Side-chain edits in an antibody Fv against ExbD

The site on the biopolymer transporter ExbD from Candidatus Desantisbacteria posed a problem of mixed chemistry. A helix presented methionine and leucine among a histidine and several charged residues, so a binder had to cover nonpolar surface while accommodating the polar groups beside it. All structures and binding changes here were computed, and none was checked by experiment.

Target sequence: MITAPLMMQPIMEVKLPKAVTVEGEEKENITVTIAMNGKIAVNEKEVTWGNFPAELTERIKRSTDKFVIIRADENASHGEMLKVMRIARDAGAKKQTIATEQKTK

Starting Fv: VH: QVQLVQSGAEVKKPGASVKVSCKGSGYSIIDDSIHWVRQAPGQRLEWIGEILVAFALPRYNQKFKGRVTLTVDISASTAYMELSSLRSEDTAVYYCARLLMELLQMDIWGQGTLVTVSS VL: DVVMTQSPLSLPVTPGEPASISCRSSQSLLSKSGEYLLNWYLQKPGQSPQLLIYGASNRYSGVPDRFSGSGSGTDFTLKISRVEAEDVGVYYCMQHLHSPYTFGQGTKVEIK

Predicted structure:
């Protein structure tokens, strides 16, 4: 972060965290996507909210780093974001981070 | 005892700013979403915004966007609400409340901070 | 914004009698995860709001079993099976599914 805060910049400017990966190991960042229309995905696999806990748990179980990245639309429900965070923690995530997709127009 | 303890009452003039603090006592707020709600005399409760503490990620009621700033100091277990360009209609009791990530409850409220805006 | 409409706004009661408070939202409060993000609060005179019911129907820890919540979709009800003197105050429903989160107008319960 090299930019000084300015009164005219969006207060919700978000920087995506970078994953730390050790090359040659079986590593997979686990990305949970919460779209504007309420759809949810684990990595690139769309799942139902009913199946989501089981899918996420299996991916975390197989993951070495157990690192979950939550990509939520800027208008996604905070309640649903908090639920995803809880499910990931209960499933054994060691670290979680939030990314927000902002719409330009 | 788990509590949210807020800063004391304030009297401000129109055009000024106010910063209200909300400290977790007996626990750390890192796993919470801290909400800010106000109540003008005789009026309903009004949601101002929230902050996901672990990521310092705020979300604002659009009514207040541009005038309100929510921040956290995780090491001090304290959330802050700053409201600028105060008007007389901003006179209210300001509450913080937690939403526990694990239970999805807004169960603990601070004691409230009276902010009076008068000339 | 989701409009939360409570009825009645004033509810004088005789101790020992039941009370019922309605809350209607302008949009469904069913989350994609299958939960209703609707809470009920009591604000006693001079106090902060206190949580009674979360998830439309779950009684918060320490809340007497005379309080119950029900409903689905857009229509929710708080019931007090036998009103006691300590139950006076203003009752609010709150939705926290759709930003901005919104409260009902409040229902003032008082002993007549």
């Amino acid at each position: 972060m090299i930019t000084a805060p300015l009164m005219m910049q969006p207060i919700m400017e978000v920087k995506l965290p970078k994953a730390v990966t050790v090359e040659g190991e079986e590593k997979e960042n686990i990305t949970v996507t919460i779209a504007m229309n309420g759809k949810i995905a684990v990595n690139e696999k769309e799942v139902t909210w009913g199946n989501f806990p089981a899918e996420l748990t299996e991916r975390i179980k197989r993951s070495t780093d157990k690192f979950v990245i939550i990509r939520a639309d800027e208008n996604a429900s905070h309640g649903e974001m908090l639920k995803v965070m809880r499910i990931a923690r209960d499933a054994g995530a060691k670290k979680q981070t939030i990314a927000t997709e902002q719409k330009t127009k | 005892q788990v509590q949210l303890v807020q800063s004391g009452a304030e009297v401000k003039k129109p055009g000024a700013s106010v910063k209200v603090s909300c400290k977790g006592s007996g626990y750390s707020i890192i796993d919470d979403s801290i909400h800010w709600v106000r109540q003008a005399p005789g009026q309903r409760l009004e949601w101002i915004g929230e902050i996901l503490v672990a990521f310092a990620l705020p979300r604002y009621n659009q009514k207040f966007k541009g005038r309100v700033t929510l921040t956290v100091d995780i090491s001090a277990s304290t959330a802050y609400m700053e409201l600028s360009s105060l008007r007389s209609e901003d006179t209210a009791v300001y509450y913080c409340a937690r939403l526990l990530m694990e239970l999805l409850q807004m169960d603990i409220w601070g004691q409230g901070t009276l902010v009076t805006v008068s000339s | 914004d989701v409009v939360m409409t409570q009825s009645p706004l004033s509810l004088p009661v005789t101790p020992g009698e039941p009370a019922s408070i309605s809350c209607r939202s302008s949009q469904s409060l069913l989350s994609k995860s299958g939960e209703y993000l609707l809470n009920w609060y009591l604000q006693k005179p001079g106090q902060s709001p206190q949580l009674l019911i979360y998830g439309a129907s779950n009684r918060y820890s320490g809340v007497p079993d005379r309080f119950s919540g029900s409903g689905s979709g857009t229509d929710f009800t708080l019931k007090i099976s036998r009103v006691e003197a300590e139950d006076v105050g203003v009752y609010y429903c709150m939705q926290h599914l759709h930003s901005p989160y919104t409260f009902g107008q409040g229902t003032k319960v008082e002993i007549k």

HC and LC denote the binder's heavy and light chains, with numbering sequential along each chain. Each mutant was made from the parent, the best design up to that point, and compared with it.

1. HC Leu52Phe + LC Tyr101Lys changed a CDR-H2 leucine that lay against target His78, Met81 and Leu82, and a CDR-L3 tyrosine with no consistent target contact. Predicted affinity decreased. The model could not place the mutant reliably; the phenyl ring may have crowded the helix, but the lysine could also have contributed.

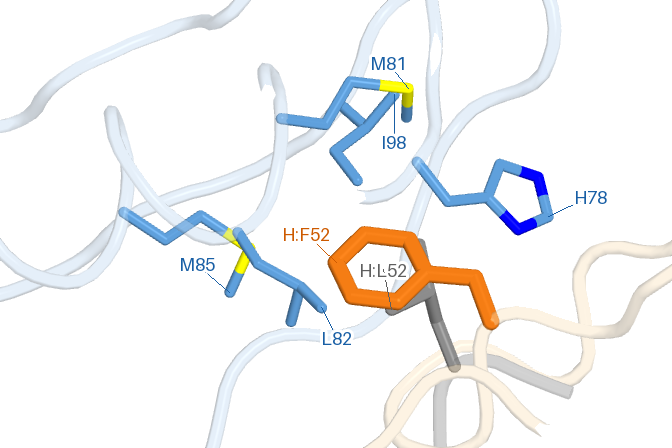
HC Leu52Phe near target His78, Met81 and Leu82, with the old side chain gray, the new one orange and target residues blue. Only one of the repeated predictions is pictured each time, with dashes for its possible hydrogen bonds; the description keeps to bonds found in a majority of the models.

2. HC Leu52Tyr, on its own, put a phenol where the leucine met target His78, Met81 and Leu82. By the model, this mutant was less likely to bind. No dependable complex emerged, though a long, rigid ring plausibly fitted this spot less well than a compact, branched chain.

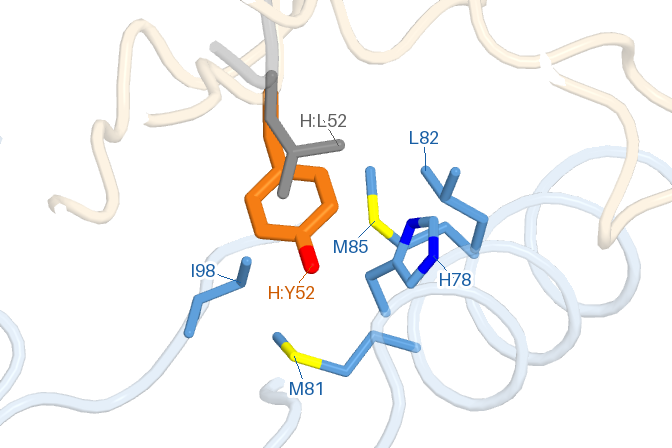
HC Leu52Tyr beside target His78, Met81, Leu82 and Met85.

3. HC Phe55Asn + HC Met101Ile replaced a CDR-H2 ring that spanned target Met85 and the strand residues Gln96, Thr97 and Ile98, and a CDR-H3 methionine resting on target Leu82 and Arg86. Predicted affinity fell, and the binding geometry was uncertain. Asparagine probably covered too little nonpolar surface, although the two edits were not separated.

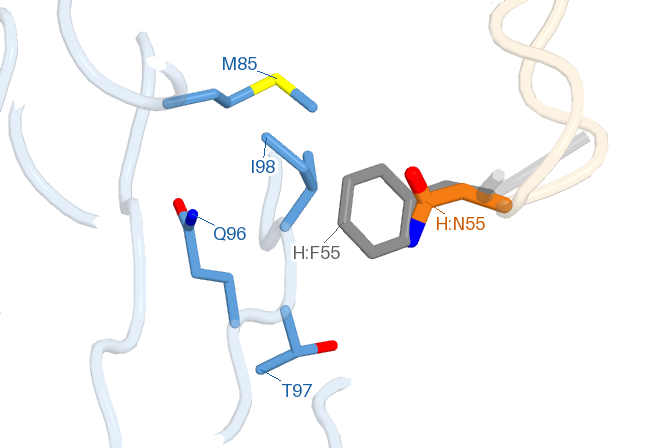
HC Phe55Asn laid onto the parent's pose, with target Met85, Gln96, Thr97 and Ile98.

4. HC Met101Lys introduced a charge where the methionine touched target Leu82 and Arg86. Predicted affinity was essentially unchanged, and the parent was kept. The lysine preserved both contacts, presumably through its methylene groups, while bringing its positive charge close to that of target Arg89.

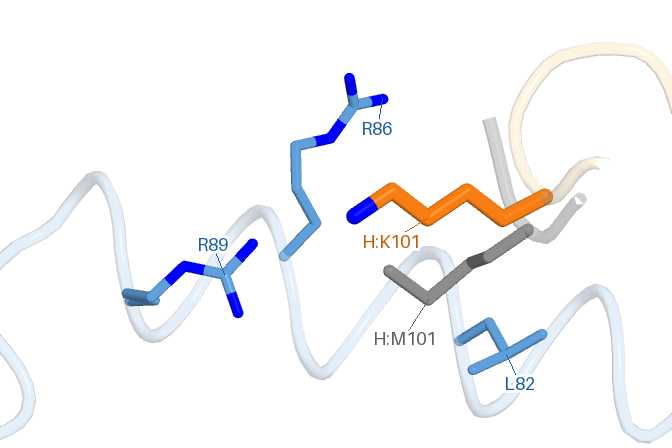
HC Met101Lys with target Leu82, Arg86 and Arg89, the parent laid onto the mutant's pose.

5. HC Leu52Tyr + HC Arg59Asn altered the leucine on the helix and a CDR-H2 arginine. That arginine hydrogen-bonded to the backbone of target Glu74 and Ala76, and also to target His78, against which it lay. The model judged binding less likely and gave no trustworthy arrangement. Since the tyrosine had been unfavorable alone, the cost of removing the arginine remained unknown.

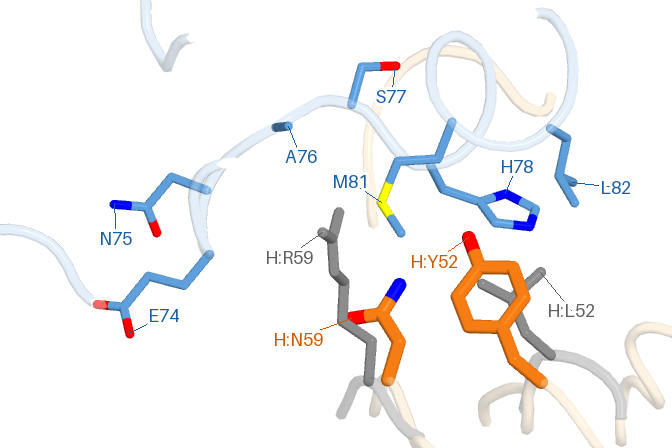
HC Leu52Tyr + HC Arg59Asn around target Glu74, Ala76, His78 and Leu82.

6. HC Glu50Ser + LC Lys32Ala shortened two charged residues. The CDR-H2 glutamate leaned on target His78 and hydrogen-bonded to it, while the CDR-L1 lysine only grazed target Asn37 and Gly38. Predicted affinity increased, and this mutant became the parent. The serine kept the hydrogen bond, and the alanine settled against target Gly38. The backbone of HC Leu57 gained a hydrogen bond to target His78, and HC Arg59 gained one to the backbone of target Asp73. Smaller side chains may have allowed a closer approach, though neither edit could be credited alone.

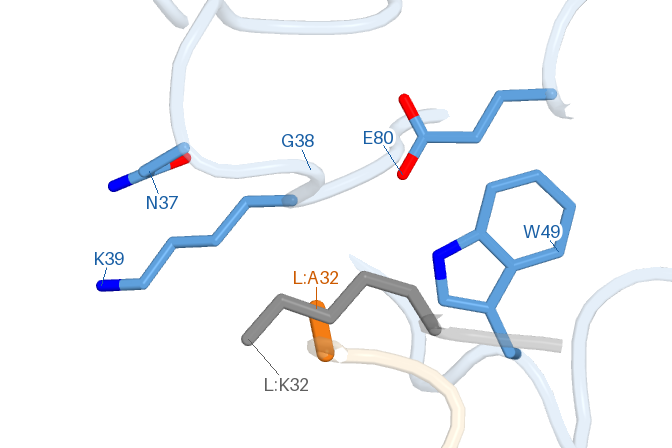
LC Lys32Ala near target Asn37, Gly38 and Lys39.

7. HC Leu52Phe was made singly in the new parent, where the leucine touched target His78, Met81, Leu82 and Met85. Predicted affinity dropped sharply, with no reliable placement of the Fv. Taken with the tyrosine result, this suggested that the ring's bulk or shape was the difficulty, with or without a hydroxyl.

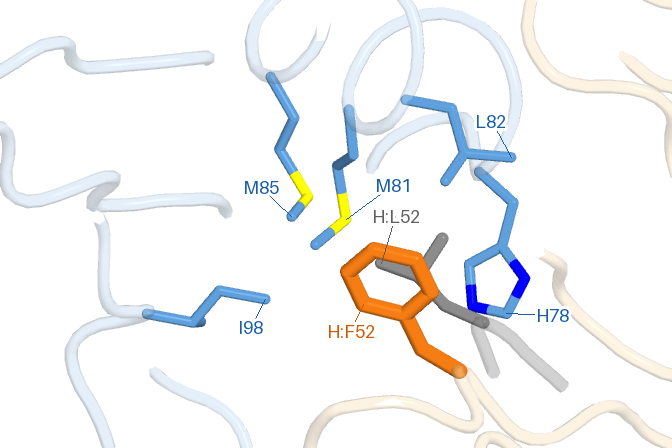
HC Leu52Phe among target His78, Met81, Leu82, Met85 and Ile98.

8. HC Ser50Glu + HC Leu57Lys restored glutamate in place of the serine bonded to target His78, and replaced a CDR-H2 leucine that contacted target Pro17, Met81 and Ile98. This mutant was far less likely to bind, by the model, and its contacts could not be assigned. A charge on that nonpolar patch would probably be costly to desolvate, and the glutamate may have added to the loss.

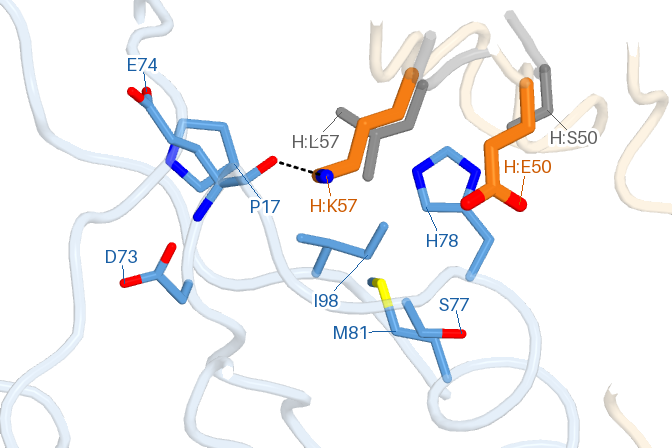
HC Ser50Glu + HC Leu57Lys with target Pro17, His78, Met81 and Ile98.

9. HC Glu102Trp + LC Glu35Tyr exchanged two acids for aromatics. The first, in CDR-H3, formed a salt bridge with target Arg86, and the second, in CDR-L1, brushed target Lys83. A large decrease in predicted affinity followed. The complex was poorly defined, so lost charge complementarity with these basic residues and added bulk both remained possible causes.

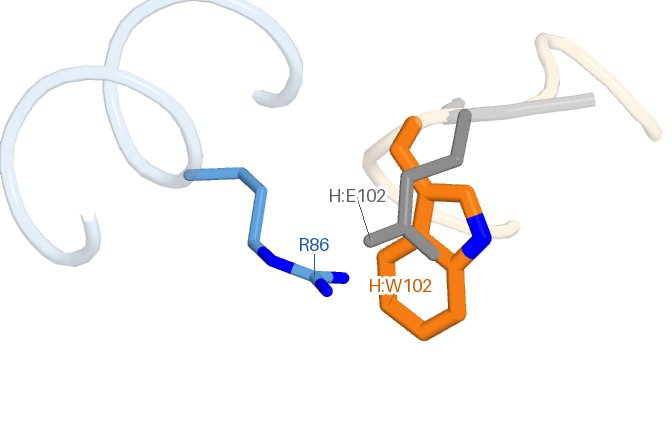
HC Glu102Trp beside target Arg86.

10. HC Ser33Val replaced a CDR-H1 serine that touched target His78 and hydrogen-bonded to it. Predicted affinity increased greatly, and the edit was carried forward. The valine contacted both target His78 and Leu82, so covering the nonpolar helix face apparently outweighed the lost bond. HC Leu104 gained contact with target Leu82 as HC Leu52 lost it. HC Glu102 traded its packing against target Arg86 for a backbone hydrogen bond and formed a salt bridge with target Arg89.

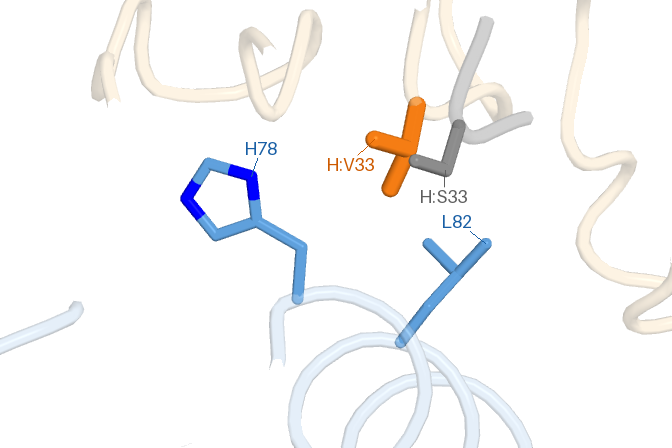
HC Ser33Val next to target His78 and Leu82.

11. HC Val33His placed an imidazole where the valine met target His78 and Leu82. The model rated binding much less likely. The new histidine reached only target Leu82. HC Leu52 and HC Leu57 lost their interactions with target His78, although HC Arg59 gained a hydrogen bond to it. The larger, polar ring seemed to disturb the seating of CDR-H2.

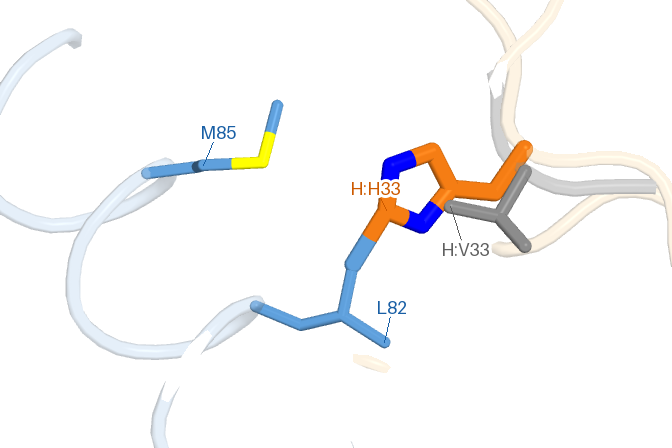
HC Val33His with target Leu82 and Met85, the parent laid onto the mutant's pose.

12. HC Phe55His + HC Glu102Trp changed the ring covering target Met85 and the adjacent strand, along with the glutamate engaging target Arg86 and Arg89. Predicted affinity fell steeply, and the Fv shifted. The histidine kept target Met85 and Ile98 but lost Gln96 and Thr97, the tryptophan lay against target Gly79 and Lys83, and HC Met101 let go of target Leu82, Met85 and Arg86. The indole may have displaced CDR-H3, but its effect was not isolated.

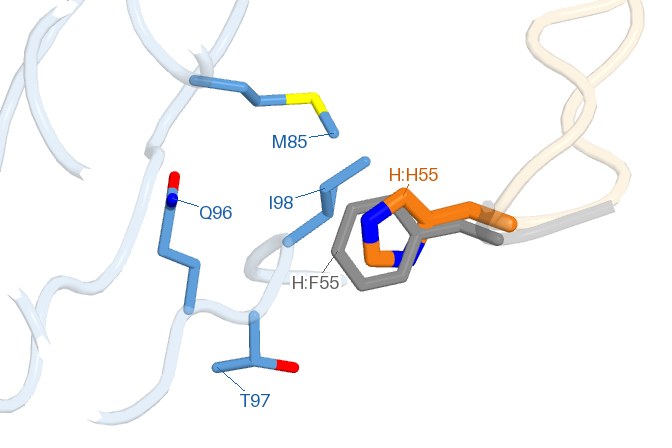
HC Phe55His with target Met85, Gln96, Thr97 and Ile98.

13. HC Val33Ile + HC Ser50Tyr enlarged two neighbors of target His78: the valine that also touched target Leu82, and the hydrogen-bonding serine. Binding became far less likely, by the model, which found no convincing arrangement. Crowding around the histidine was a reasonable inference, leaving open whether isoleucine alone would fit.

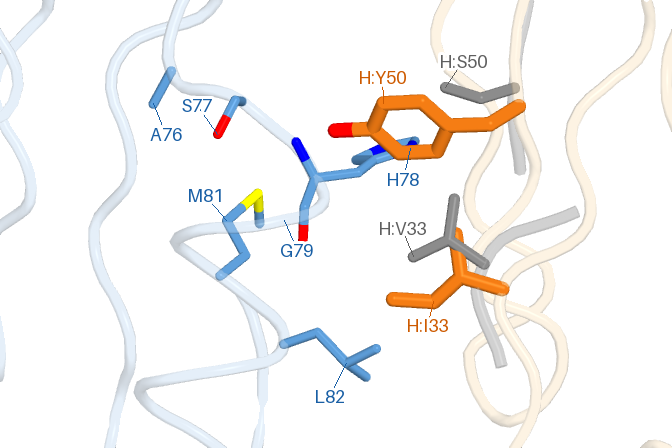
HC Val33Ile + HC Ser50Tyr laid onto the parent's pose, near target His78, Gly79 and Leu82.

14. HC Leu99Thr + LC Ser33Tyr altered a CDR-H3 leucine in marginal contact with target Gly79 and Leu82, and a CDR-L1 serine against target Trp49. Predicted affinity rose, and both edits passed into the parent. The threonine sat against target Leu82, while the tyrosine reached target Lys83 as well as Trp49. HC Met101 gained contact with target Arg89, and HC Glu102 lost its salt bridge there. Better packing at either edited position could have explained the gain.

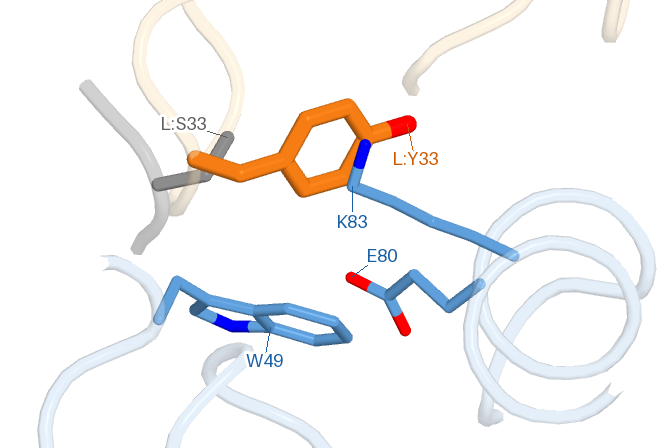
LC Ser33Tyr near target Trp49, Glu80 and Lys83.

15. LC Tyr33Glu substituted an acid for the ring lying on target Trp49 and Lys83. Predicted affinity held about level, and the parent stayed. The glutamate still touched target Trp49, lost the Lys83 contact and sat near the like-charged target Glu80. This tolerance suggested that the ring was dispensable, and hinted that HC Thr99 had mattered in the preceding gain.

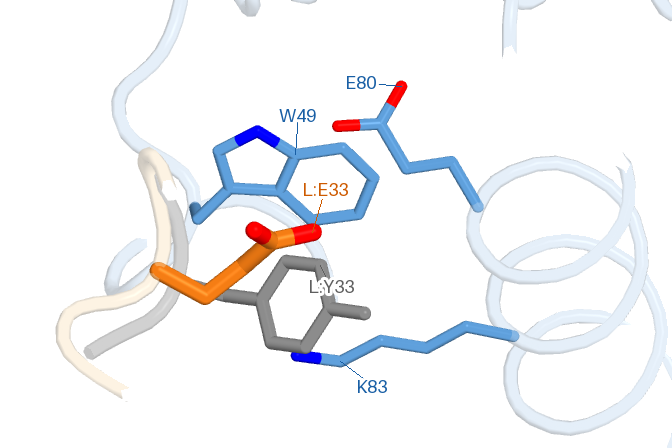
LC Tyr33Glu near target Trp49, Glu80 and Lys83.

The best design overall was mutant 14, carrying HC Ser33Val + HC Glu50Ser + HC Leu99Thr + LC Lys32Ala + LC Ser33Tyr. Its predicted affinity was far higher than that of the starting Fv, and its interface was modelled with confidence.

Final Fv: VH: QVQLVQSGAEVKKPGASVKVSCKGSGYSIIDDVIHWVRQAPGQRLEWIGSILVAFALPRYNQKFKGRVTLTVDISASTAYMELSSLRSEDTAVYYCARTLMELLQMDIWGQGTLVTVSS VL: DVVMTQSPLSLPVTPGEPASISCRSSQSLLSAYGEYLLNWYLQKPGQSPQLLIYGASNRYSGVPDRFSGSGSGTDFTLKISRVEAEDVGVYYCMQHLHSPYTFGQGTKVEIK

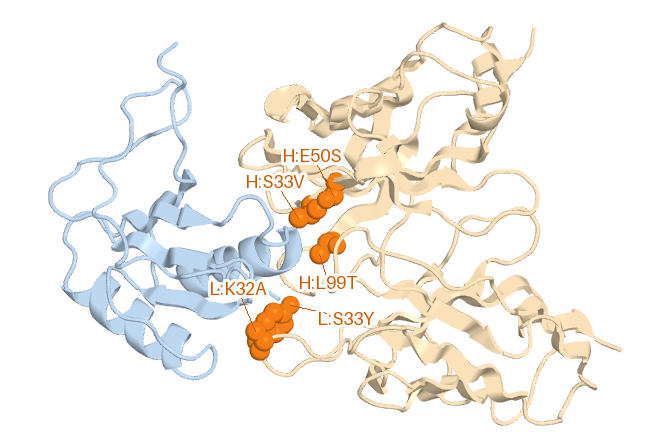
The whole final complex, with the target pale blue, the binder pale orange and side chains that differ from the start as orange spheres.

The predictions favored a close, largely nonpolar fit around target His78, Met81, Leu82 and Met85, supplied mainly by the heavy chain. The clearest preferences, each backed by single edits, were valine over serine or histidine at HC 33 and leucine over phenylalanine or tyrosine at HC 52.

Paired edits gave less direct support for a small hydrogen-bonding residue at HC 50, phenylalanine at HC 55 spanning helix and strand, leucine at HC 57, threonine at HC 99 and alanine at LC 32. Polar contacts bordered this core, with HC Arg59 bonding to the target's loop backbone, HC Asp31 pairing with target Arg89 and HC Glu102 making a backbone hydrogen bond with target Arg86. There was more latitude at HC 101, which accepted methionine or lysine, and at LC 33, which accepted tyrosine or glutamate. The predictions favored avoiding extra bulk around target His78, polar or charged replacements at HC 55 and HC 57, and tryptophan at HC 102, though the edits at those last three positions were seen only in combinations.